The swarming motility regulation protein RssB, from Pseudomonadota, poses a mixed chemical problem. The site combines a strand with backbone groups available for hydrogen bonding, nonpolar side chains on nearby helices, and loops carrying both positive and negative charges. A binder has to cover the greasy parts without leaving polar groups buried and unpaired.

The target sequence is: MASYWWTRRRASVALSQSEYRTLLALMQRRGRTVSREQLEHDVYGASVALESNTVAVYVHQLRRKLGDDLIETVHGYGYRIGQEGA

The starting nanobody is: QVQLVESGGGLVQAGGSLRLSCGASGTIFSILTMGWYRQASGKQRELVASITDRGVTRYADSVKGRFTISRDNAKNTVYLQMNSLKPEDTAVYYCKALFLKPNVVELYWGQGTQVTVSS

This is the structural model for those sequences.
Amino acid sequence: MASYWWTRRRASVALSQSEYRTLLALMQRRGRTVSREQLEHDVYGASVALESNTVAVYVHQLRRKLGDDLIETVHGYGYRIGQEGA
Amino acid sequence: QVQLVESGGGLVQAGGSLRLSCGASGTIFSILTMGWYRQASGKQRELVASITDRGVTRYADSVKGRFTISRDNAKNTVYLQMNSLKPEDTAVYYCKALFLKPNVVELYWGQGTQVTVSS
Repeated sequence: MASYWWTRRRASVALSQSEYRTLLALMQRRGRTVSREQLEHDVYGASVALESNTVAVYVHQLRRKLGDDLIETVHGYGYRIGQEGA
Repeated sequence: QVQLVESGGGLVQAGGSLRLSCGASGTIFSILTMGWYRQASGKQRELVASITDRGVTRYADSVKGRFTISRDNAKNTVYLQMNSLKPEDTAVYYCKALFLKPNVVELYWGQGTQVTVSS
């Protein structure tokens, strides 16, 4: 067993479909704040009103899996990856 | 296959400066973030600084005002300018990168580069 632990830190982090759709929606709009409602439509579509989970659950899971520096909460509005405008 | 190449570490006296570089090479489709973590002997690895593909930065409280992360968008390279170095900055500094694929995020760490700050 070699001391190449950094190569064992190369990981493929699987995402649930809901987590992936959440991340993709944020990445498609990186640099812009995405409202909670927009994320819910991207993840659930027409069934958004019937879902018991909020997208906050998926954002939490993404932060746990990928690090807490990826997705920013814009309090009172939604989430973003990256900063609006340069 | 993605590789992260780190450079710029070394020995420096307190109050000095170093600049670390981390370049990502290989097939690169979508970079979520790149950044730097450090691990001092006997301590847990901690975030030092990170930057998104759109330039949103984050810093550990212990380095704010002294360290600056930046990126070269054309080269998929990030830099960490470390000023006013202190002995407590001594650690192995690791580059980290996240890349997006369908339903998967690839997480990569570099090998690390030693930074030693003498008093």

Numbering runs sequentially along each chain rather than following an antibody scheme. All structures here are computed, and every statement about binding comes from a prediction, not a measurement.

At the start, the binder's CDR3 loop runs along the target strand, with backbone hydrogen bonds from binder N103, V105 and L107 to target L15, V13 and A11, respectively. In CDR1, L32 touches target M27, and in CDR2, D53 forms a salt bridge with target R30. Each variant mutates the current lead, initially this starting design, and is compared with it.

## Variant 1: L107W

L107W is predicted to weaken binding to the target severely. Binder L107 hydrogen-bonds through its backbone to target A11, but with tryptophan there, no reliable bound arrangement emerges. The large indole ring may not fit beside the paired strands. The starting design remains the current lead.

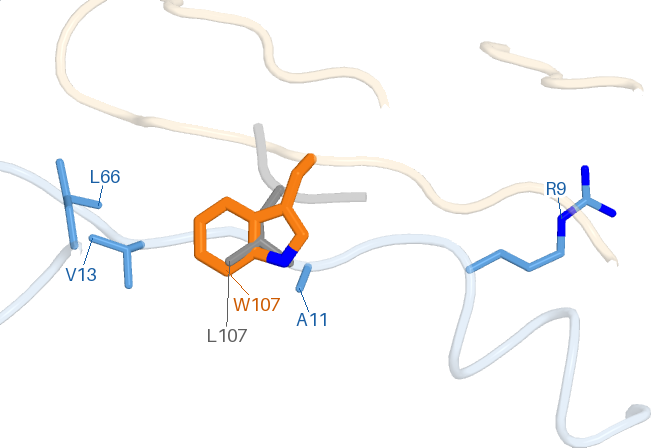
L107W is shown near target R9, A11, V13 and L66, with the old side chain gray, the new one orange and target residues blue. These views use one predicted model apiece and draw its polar contacts as dashes; the description keeps to bonds found in a majority of the models.

## Variant 2: L100K/Y108F

The binder with L100K/Y108F should bind far less avidly than the current lead. In CDR3, L100 rests against target Y20 and Y108 against target R10; after the mutations, the complex cannot be modelled with confidence. Putting a charged lysine against a largely nonpolar helix face is a plausible cause, though the two mutations are not separated. Neither is kept.

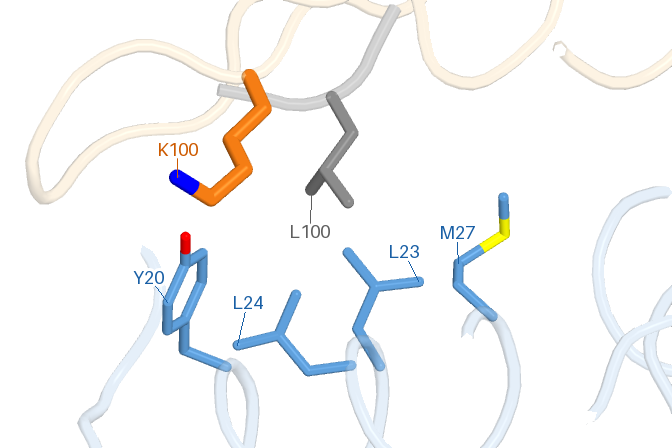
L100K is shown with target Y20, L23, L24 and M27.

## Variant 3: L107I

For L107I, the computed outcome is positive for binding. The isoleucine keeps the backbone bond to target A11 and adds contact with target V13. Elsewhere, binder framework residues L47 and W109 gain, respectively, a contact with target D69 and a backbone hydrogen bond to target R9. Isoleucine branches at its beta carbon and favors strand geometry, so it may seat this segment better while staying nonpolar. This variant becomes the current lead.

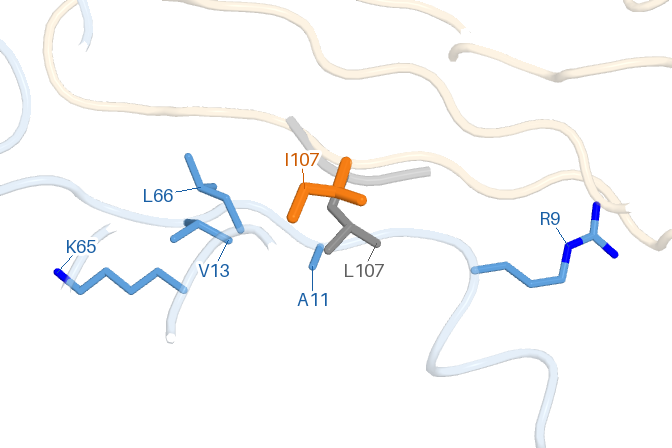
L107I is shown with target R9, A11, V13, K65 and L66.

## Variant 4: V56S/E106D

If the binder acquires V56S/E106D, the complex is expected to be more stable. In CDR2, S56 keeps the valine's contacts with target G82 and Q83, and neighboring binder T57 gains a backbone bond to Q83. In CDR3, D106 hydrogen-bonds to target S12, which E106 only grazes in the current lead. Binder L32 also reaches target L23, while binder V105 loses target L15. Smaller side chains may allow a closer approach, but the credit belongs to the pair. Both are carried forward.

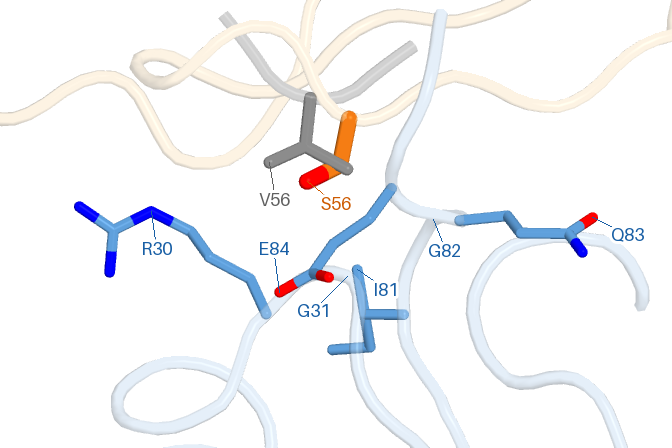
V56S is shown with target R30, G31 and I81 through E84.

## Variant 5: P102I

P102I probably makes no difference to predicted binding. Proline and isoleucine at this CDR3 position both merely brush target Y20, so the new nonpolar side chain seems to have little to bury. The current lead keeps its proline.

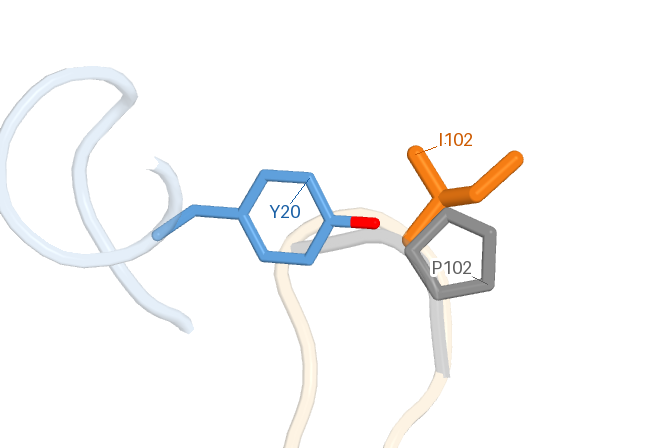
P102I is shown beside target Y20.

## Variant 6: D53Y/S56I

D53Y/S56I is predicted to be strongly affinity-lowering. Binder Y53 still touches target R30 but cannot form the aspartate's salt bridge, and binder I56 keeps target G82 while losing Q83. Binder T52 also leaves R30, and binder R58 loses its salt bridge to target E72. Lost charge and added bulk may together unsettle CDR2. The pair is dropped.

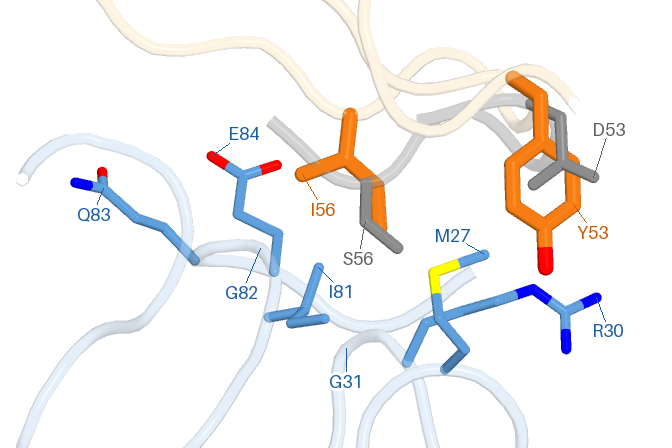
S56I and D53Y are shown with target M27, R30, G31, G82 and Q83.

## Variant 7: R58N

R58N leaves modelled binding essentially unchanged. Like the arginine, this CDR2 asparagine hydrogen-bonds to the backbone of target D69 and touches target E72, but the salt bridge to E72 is gone. That ion pair apparently adds little, as is common where water competes for the charges. The current lead retains R58.

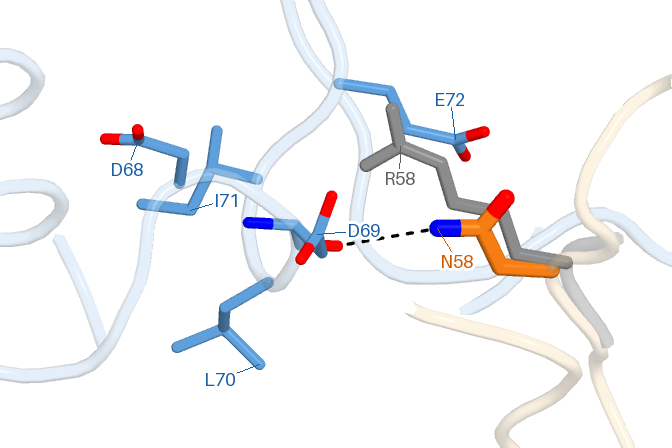
R58N is shown with target residues D68 through E72.

## Variant 8: S56V/N103D

With S56V/N103D, the binder should bind much less avidly than the current lead. The restored binder V56 touches target G31 as well as G82 and Q83. Binder D103 keeps the backbone bond to target L15 but loses the asparagine's contact with target Y20, and binder K101 now lies near the similarly charged target R10. A carboxylate may be poorly suited beside Y20, although reversing V56S could also contribute. Neither mutation is kept.

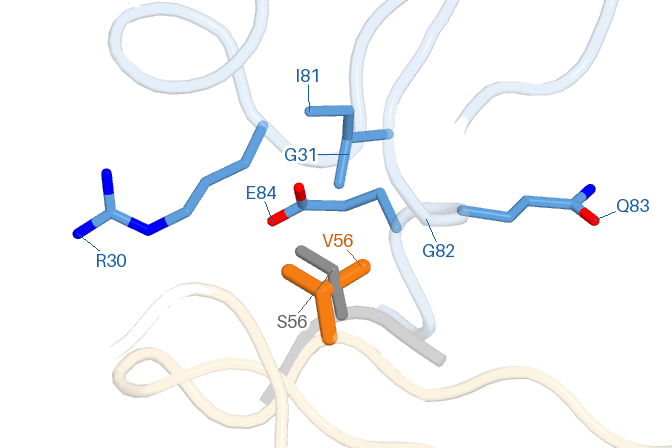
S56V is shown with target R30, G31, G82 and Q83.

## Variant 9: T52W/V104M

The computed outcome for T52W/V104M is sharply negative for binding. In CDR2, the tryptophan trades the threonine's contact with target R30 for target M27, L70, I81 and G82. In CDR3, M104 touches target S12 just as valine does. Meanwhile, binder L32, S56 and R58 lose contact with target L23, G82 and E72, respectively. The ring may reach its nonpolar patch only by displacing its neighbors, though the methionine's share is unknown. The current lead stands.

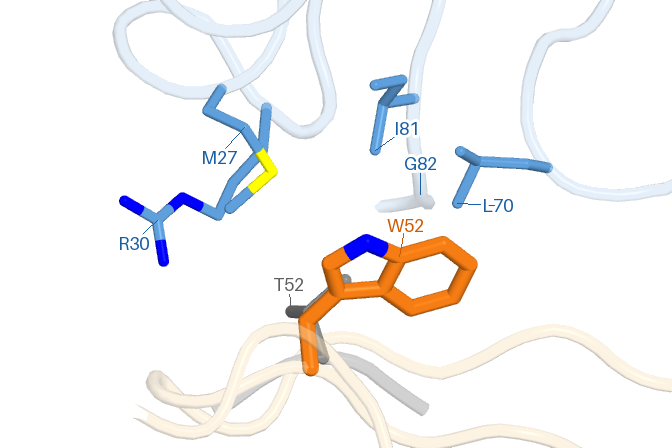
T52W is shown with target M27, R30, L70, I81 and G82.

## Variant 10: R54P/I107A

Should the binder take on R54P/I107A, the modelled complex will be far less stable. Proline removes the like-charge pairing of binder R54 with target R30, but also their contact, and binder T57 loses its backbone bond to target Q83. Binder A107 still bonds to target A11 but no longer reaches V13. A constrained CDR2 backbone and an undersized residue at 107 could each be costly. Both mutations are discarded.

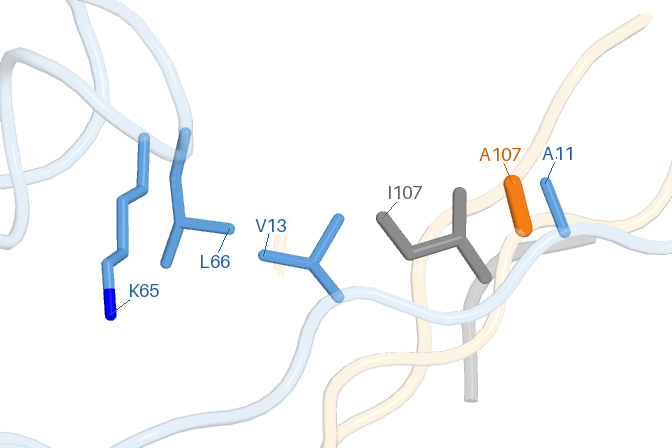
I107A is shown with target A11, V13, K65 and L66.

## Variant 11: L32Y

L32Y probably impairs binding badly, according to the prediction. The CDR1 leucine lies against target L23 and M27, whereas tyrosine makes no consistent contact and the binder shifts position. Binder L98 now meets M27, and CDR2 loses contacts with target G82 and E72. The aromatic ring seems too bulky for the space the leucine occupies. L32 stays in the current lead.

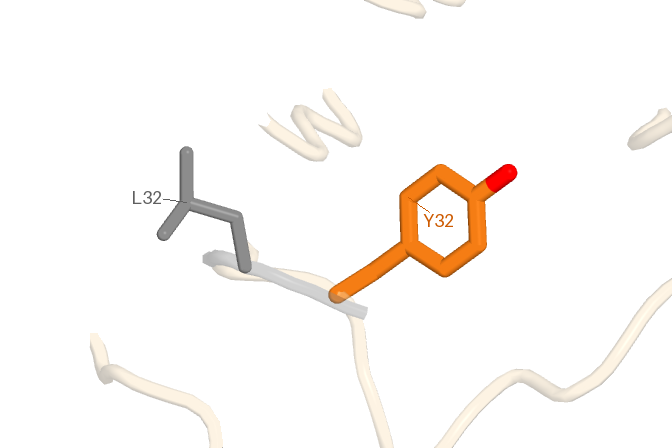
L32Y is shown with the old binder overlaid on the new pose, and no target residue is near enough to be drawn.

## Variant 12: V105I

V105I is computed to be affinity-lowering. Binder I105 preserves the valine's backbone bond to target V13 and its contact with target L66, and additionally reaches target L15 and L23. These contacts do not explain the decline, though the extra carbon might crowd a space that valine already fits. Touching more residues need not mean a better interface, and V105 is retained.

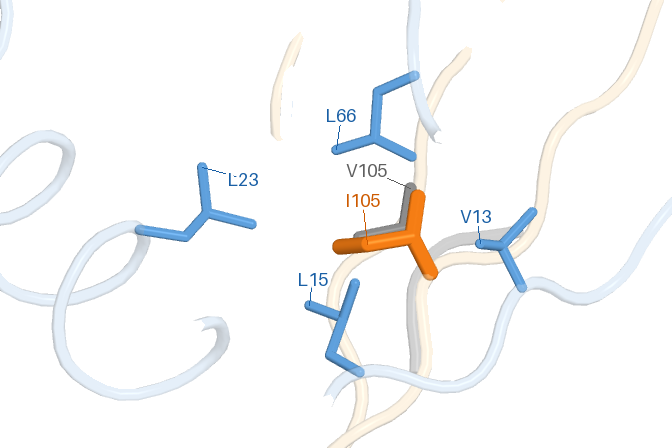
V105I is shown with target V13, L15, L23 and L66.

## Variant 13: P102V/D106N

P102V/D106N is expected to weaken binding greatly. Binder V102, like proline, only skims target Y20, and binder N106 keeps the hydrogen bond to target S12, so the direct contacts offer no explanation. Since isoleucine is tolerated at 102, suspicion falls on losing the negative charge at 106, near target R10, but no variant isolates that change. The current lead is unchanged.

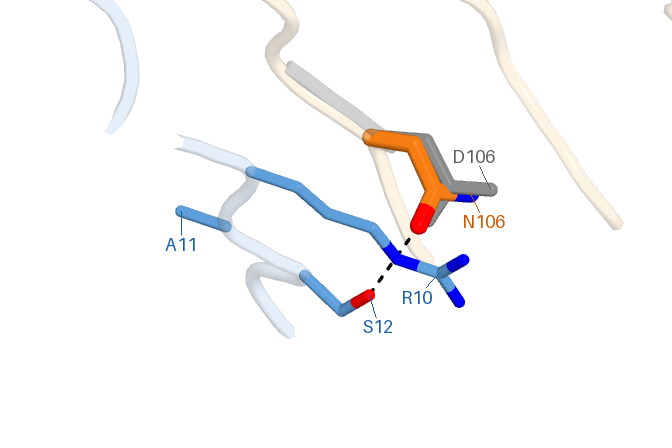
D106N is shown with target R10, A11 and S12.

## Variant 14: Y108V

The Y108V binder should bind about as avidly as the current lead. Valine maintains this CDR3 position's contact with target R10, and binder V2 gains a backbone hydrogen bond to the same arginine. An aromatic ring therefore seems unnecessary here, which also points toward L100K as the liability in variant 2. The current lead keeps Y108.

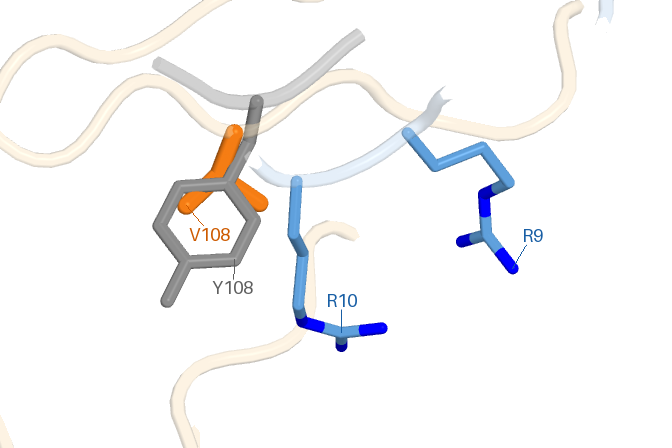
Y108V is shown with target R9 and R10.

## Variant 15: I107T

Computed against the current lead, I107T is strongly negative for binding. Binder I107 bonds to target A11 and lies against V13, while the threonine variant yields no dependable model of the complex. Threonine is also beta-branched, but smaller and polar, which suggests that branching cannot substitute for nonpolar surface. The mutation is not kept.

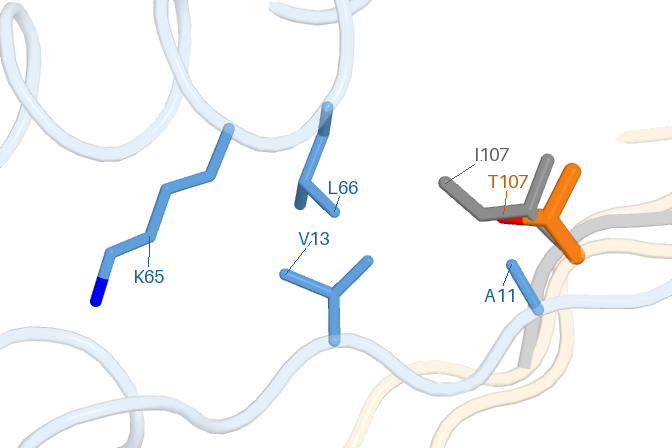
I107T is shown with target A11, V13, K65 and L66.

## Variant 16: D53S

With D53S in the binder, the complex is predicted to be less stable. Serine hydrogen-bonds to target R30, replacing the aspartate's salt bridge and close packing. A neutral hydroxyl is apparently a poorer partner for this arginine, consistent with the result when tyrosine occupies the position in variant 6. D53 is retained.

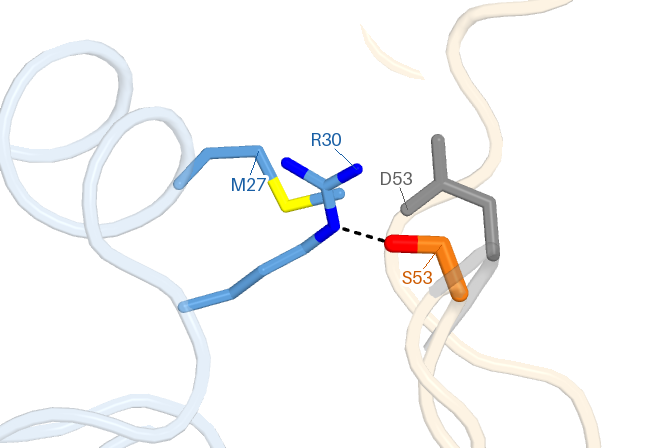
D53S is shown with target M27 and R30.

## Variant 17: I107S

I107S probably impairs modelled binding by a wide margin. The binder adopts a different pose, in which S107 has no lasting contact with the target, losing both the bond to A11 and the contact with V13. The backbone pairing seems to depend on a well-fitting nonpolar side chain to hold it in place. The current lead keeps I107.

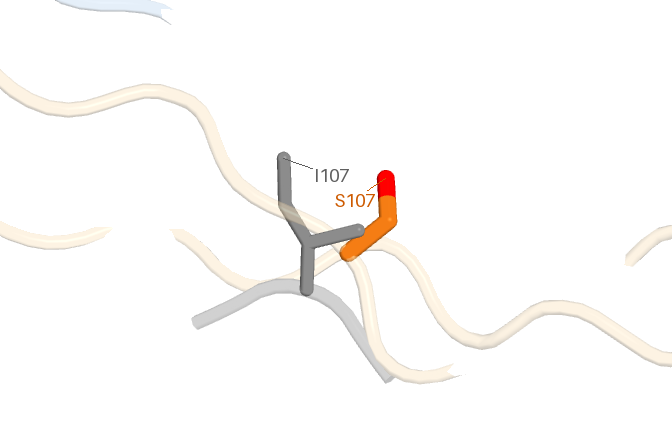
I107S is shown with the old binder superimposed on the new pose, with no target residue close enough to appear.

## Variant 18: T52W/T57H

The prediction classes T52W/T57H as affinity-lowering. Binder W52 keeps target R30 and adds M27, I81 and G82. Binder H57 preserves the backbone bond to target Q83 and reaches G85 and A86. Yet binder L32, S56 and R58 lose the same contacts as in variant 9. The repetition suggests that the tryptophan disturbs its surroundings, although it is never tested alone. Neither mutation is carried forward.

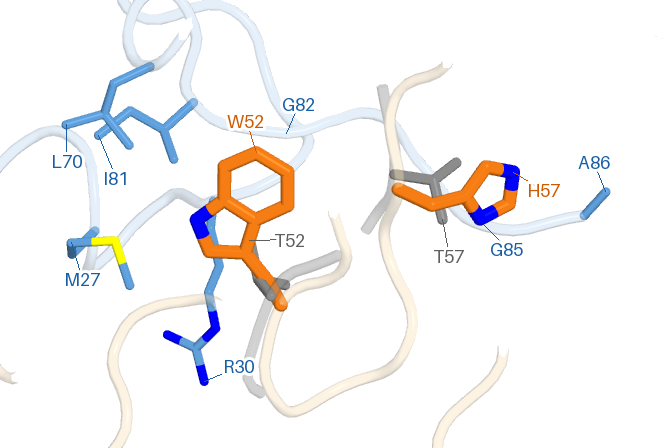
T52W and T57H are shown with target M27, R30, I81, G82, G85 and A86.

## Variant 19: L32I/N103L

L32I/N103L is predicted to strengthen binding. Binder I32 keeps target M27 but gives up L23. Binder L103 preserves the backbone bond to target L15 and lies against Q17 as well as Y20, while binder V105 regains contact with L15. Leucine may cover this helix surface better than the polar asparagine does, but the mutations' separate contributions are unknown. This variant becomes the current lead.

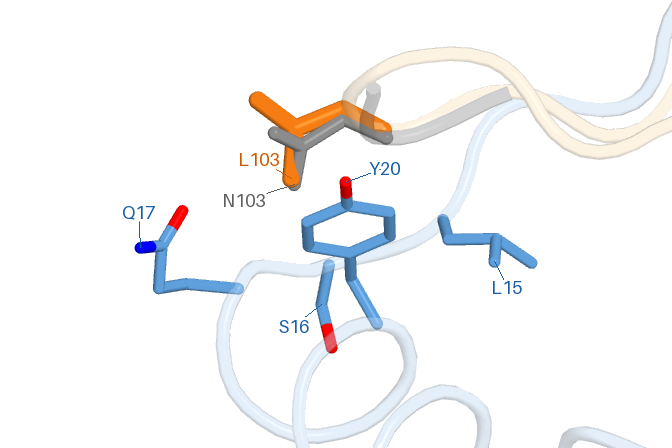
N103L is shown with target L15, S16, Q17 and Y20.

## The resulting interface

The best design overall carries L32I/V56S/N103L/E106D/L107I. Its interface is modelled with confidence, and it is predicted to bind far better than the starting nanobody.

Its sequence is: QVQLVESGGGLVQAGGSLRLSCGASGTIFSIITMGWYRQASGKQRELVASITDRGSTRYADSVKGRFTISRDNAKNTVYLQMNSLKPEDTAVYYCKALFLKPLVVDIYWGQGTQVTVSS

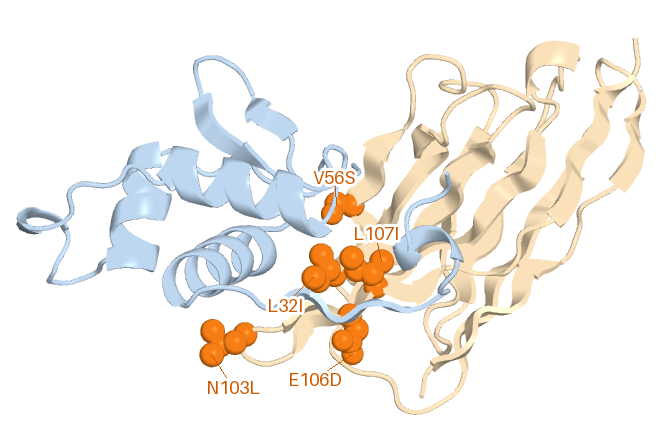
The whole final complex is shown with the target pale blue, the binder pale orange and the side chains that differ from the start as orange spheres.

The predictions favor a binder whose backbone pairs with target R9, A11, V13 and L15, supported by nonpolar side chains of the right size. Binder position 107 is especially sensitive: isoleucine, against target V13 and L66, is preferred to leucine, while tryptophan, threonine and serine fare very poorly. Valine is favored over isoleucine at binder 105. Facing the target helix, the favored design has leucines at 100 and 103 against Y20, and a medium-sized aliphatic residue at 32 against M27.

Among the binder's polar positions, the predictions favor aspartate at 53 to pair with target R30. Aspartate at 106, bonded to target S12, and a small serine at 56, beside target G82 and Q83, are also favored, though that evidence comes from paired mutations. Binder positions 58, 102 and 108 each tolerate the single substitution tried there. The changes to avoid are bulky aromatics at binder 32 and 107, small polar residues at 107 and, more tentatively, tryptophan at 52 or charges facing target Y20.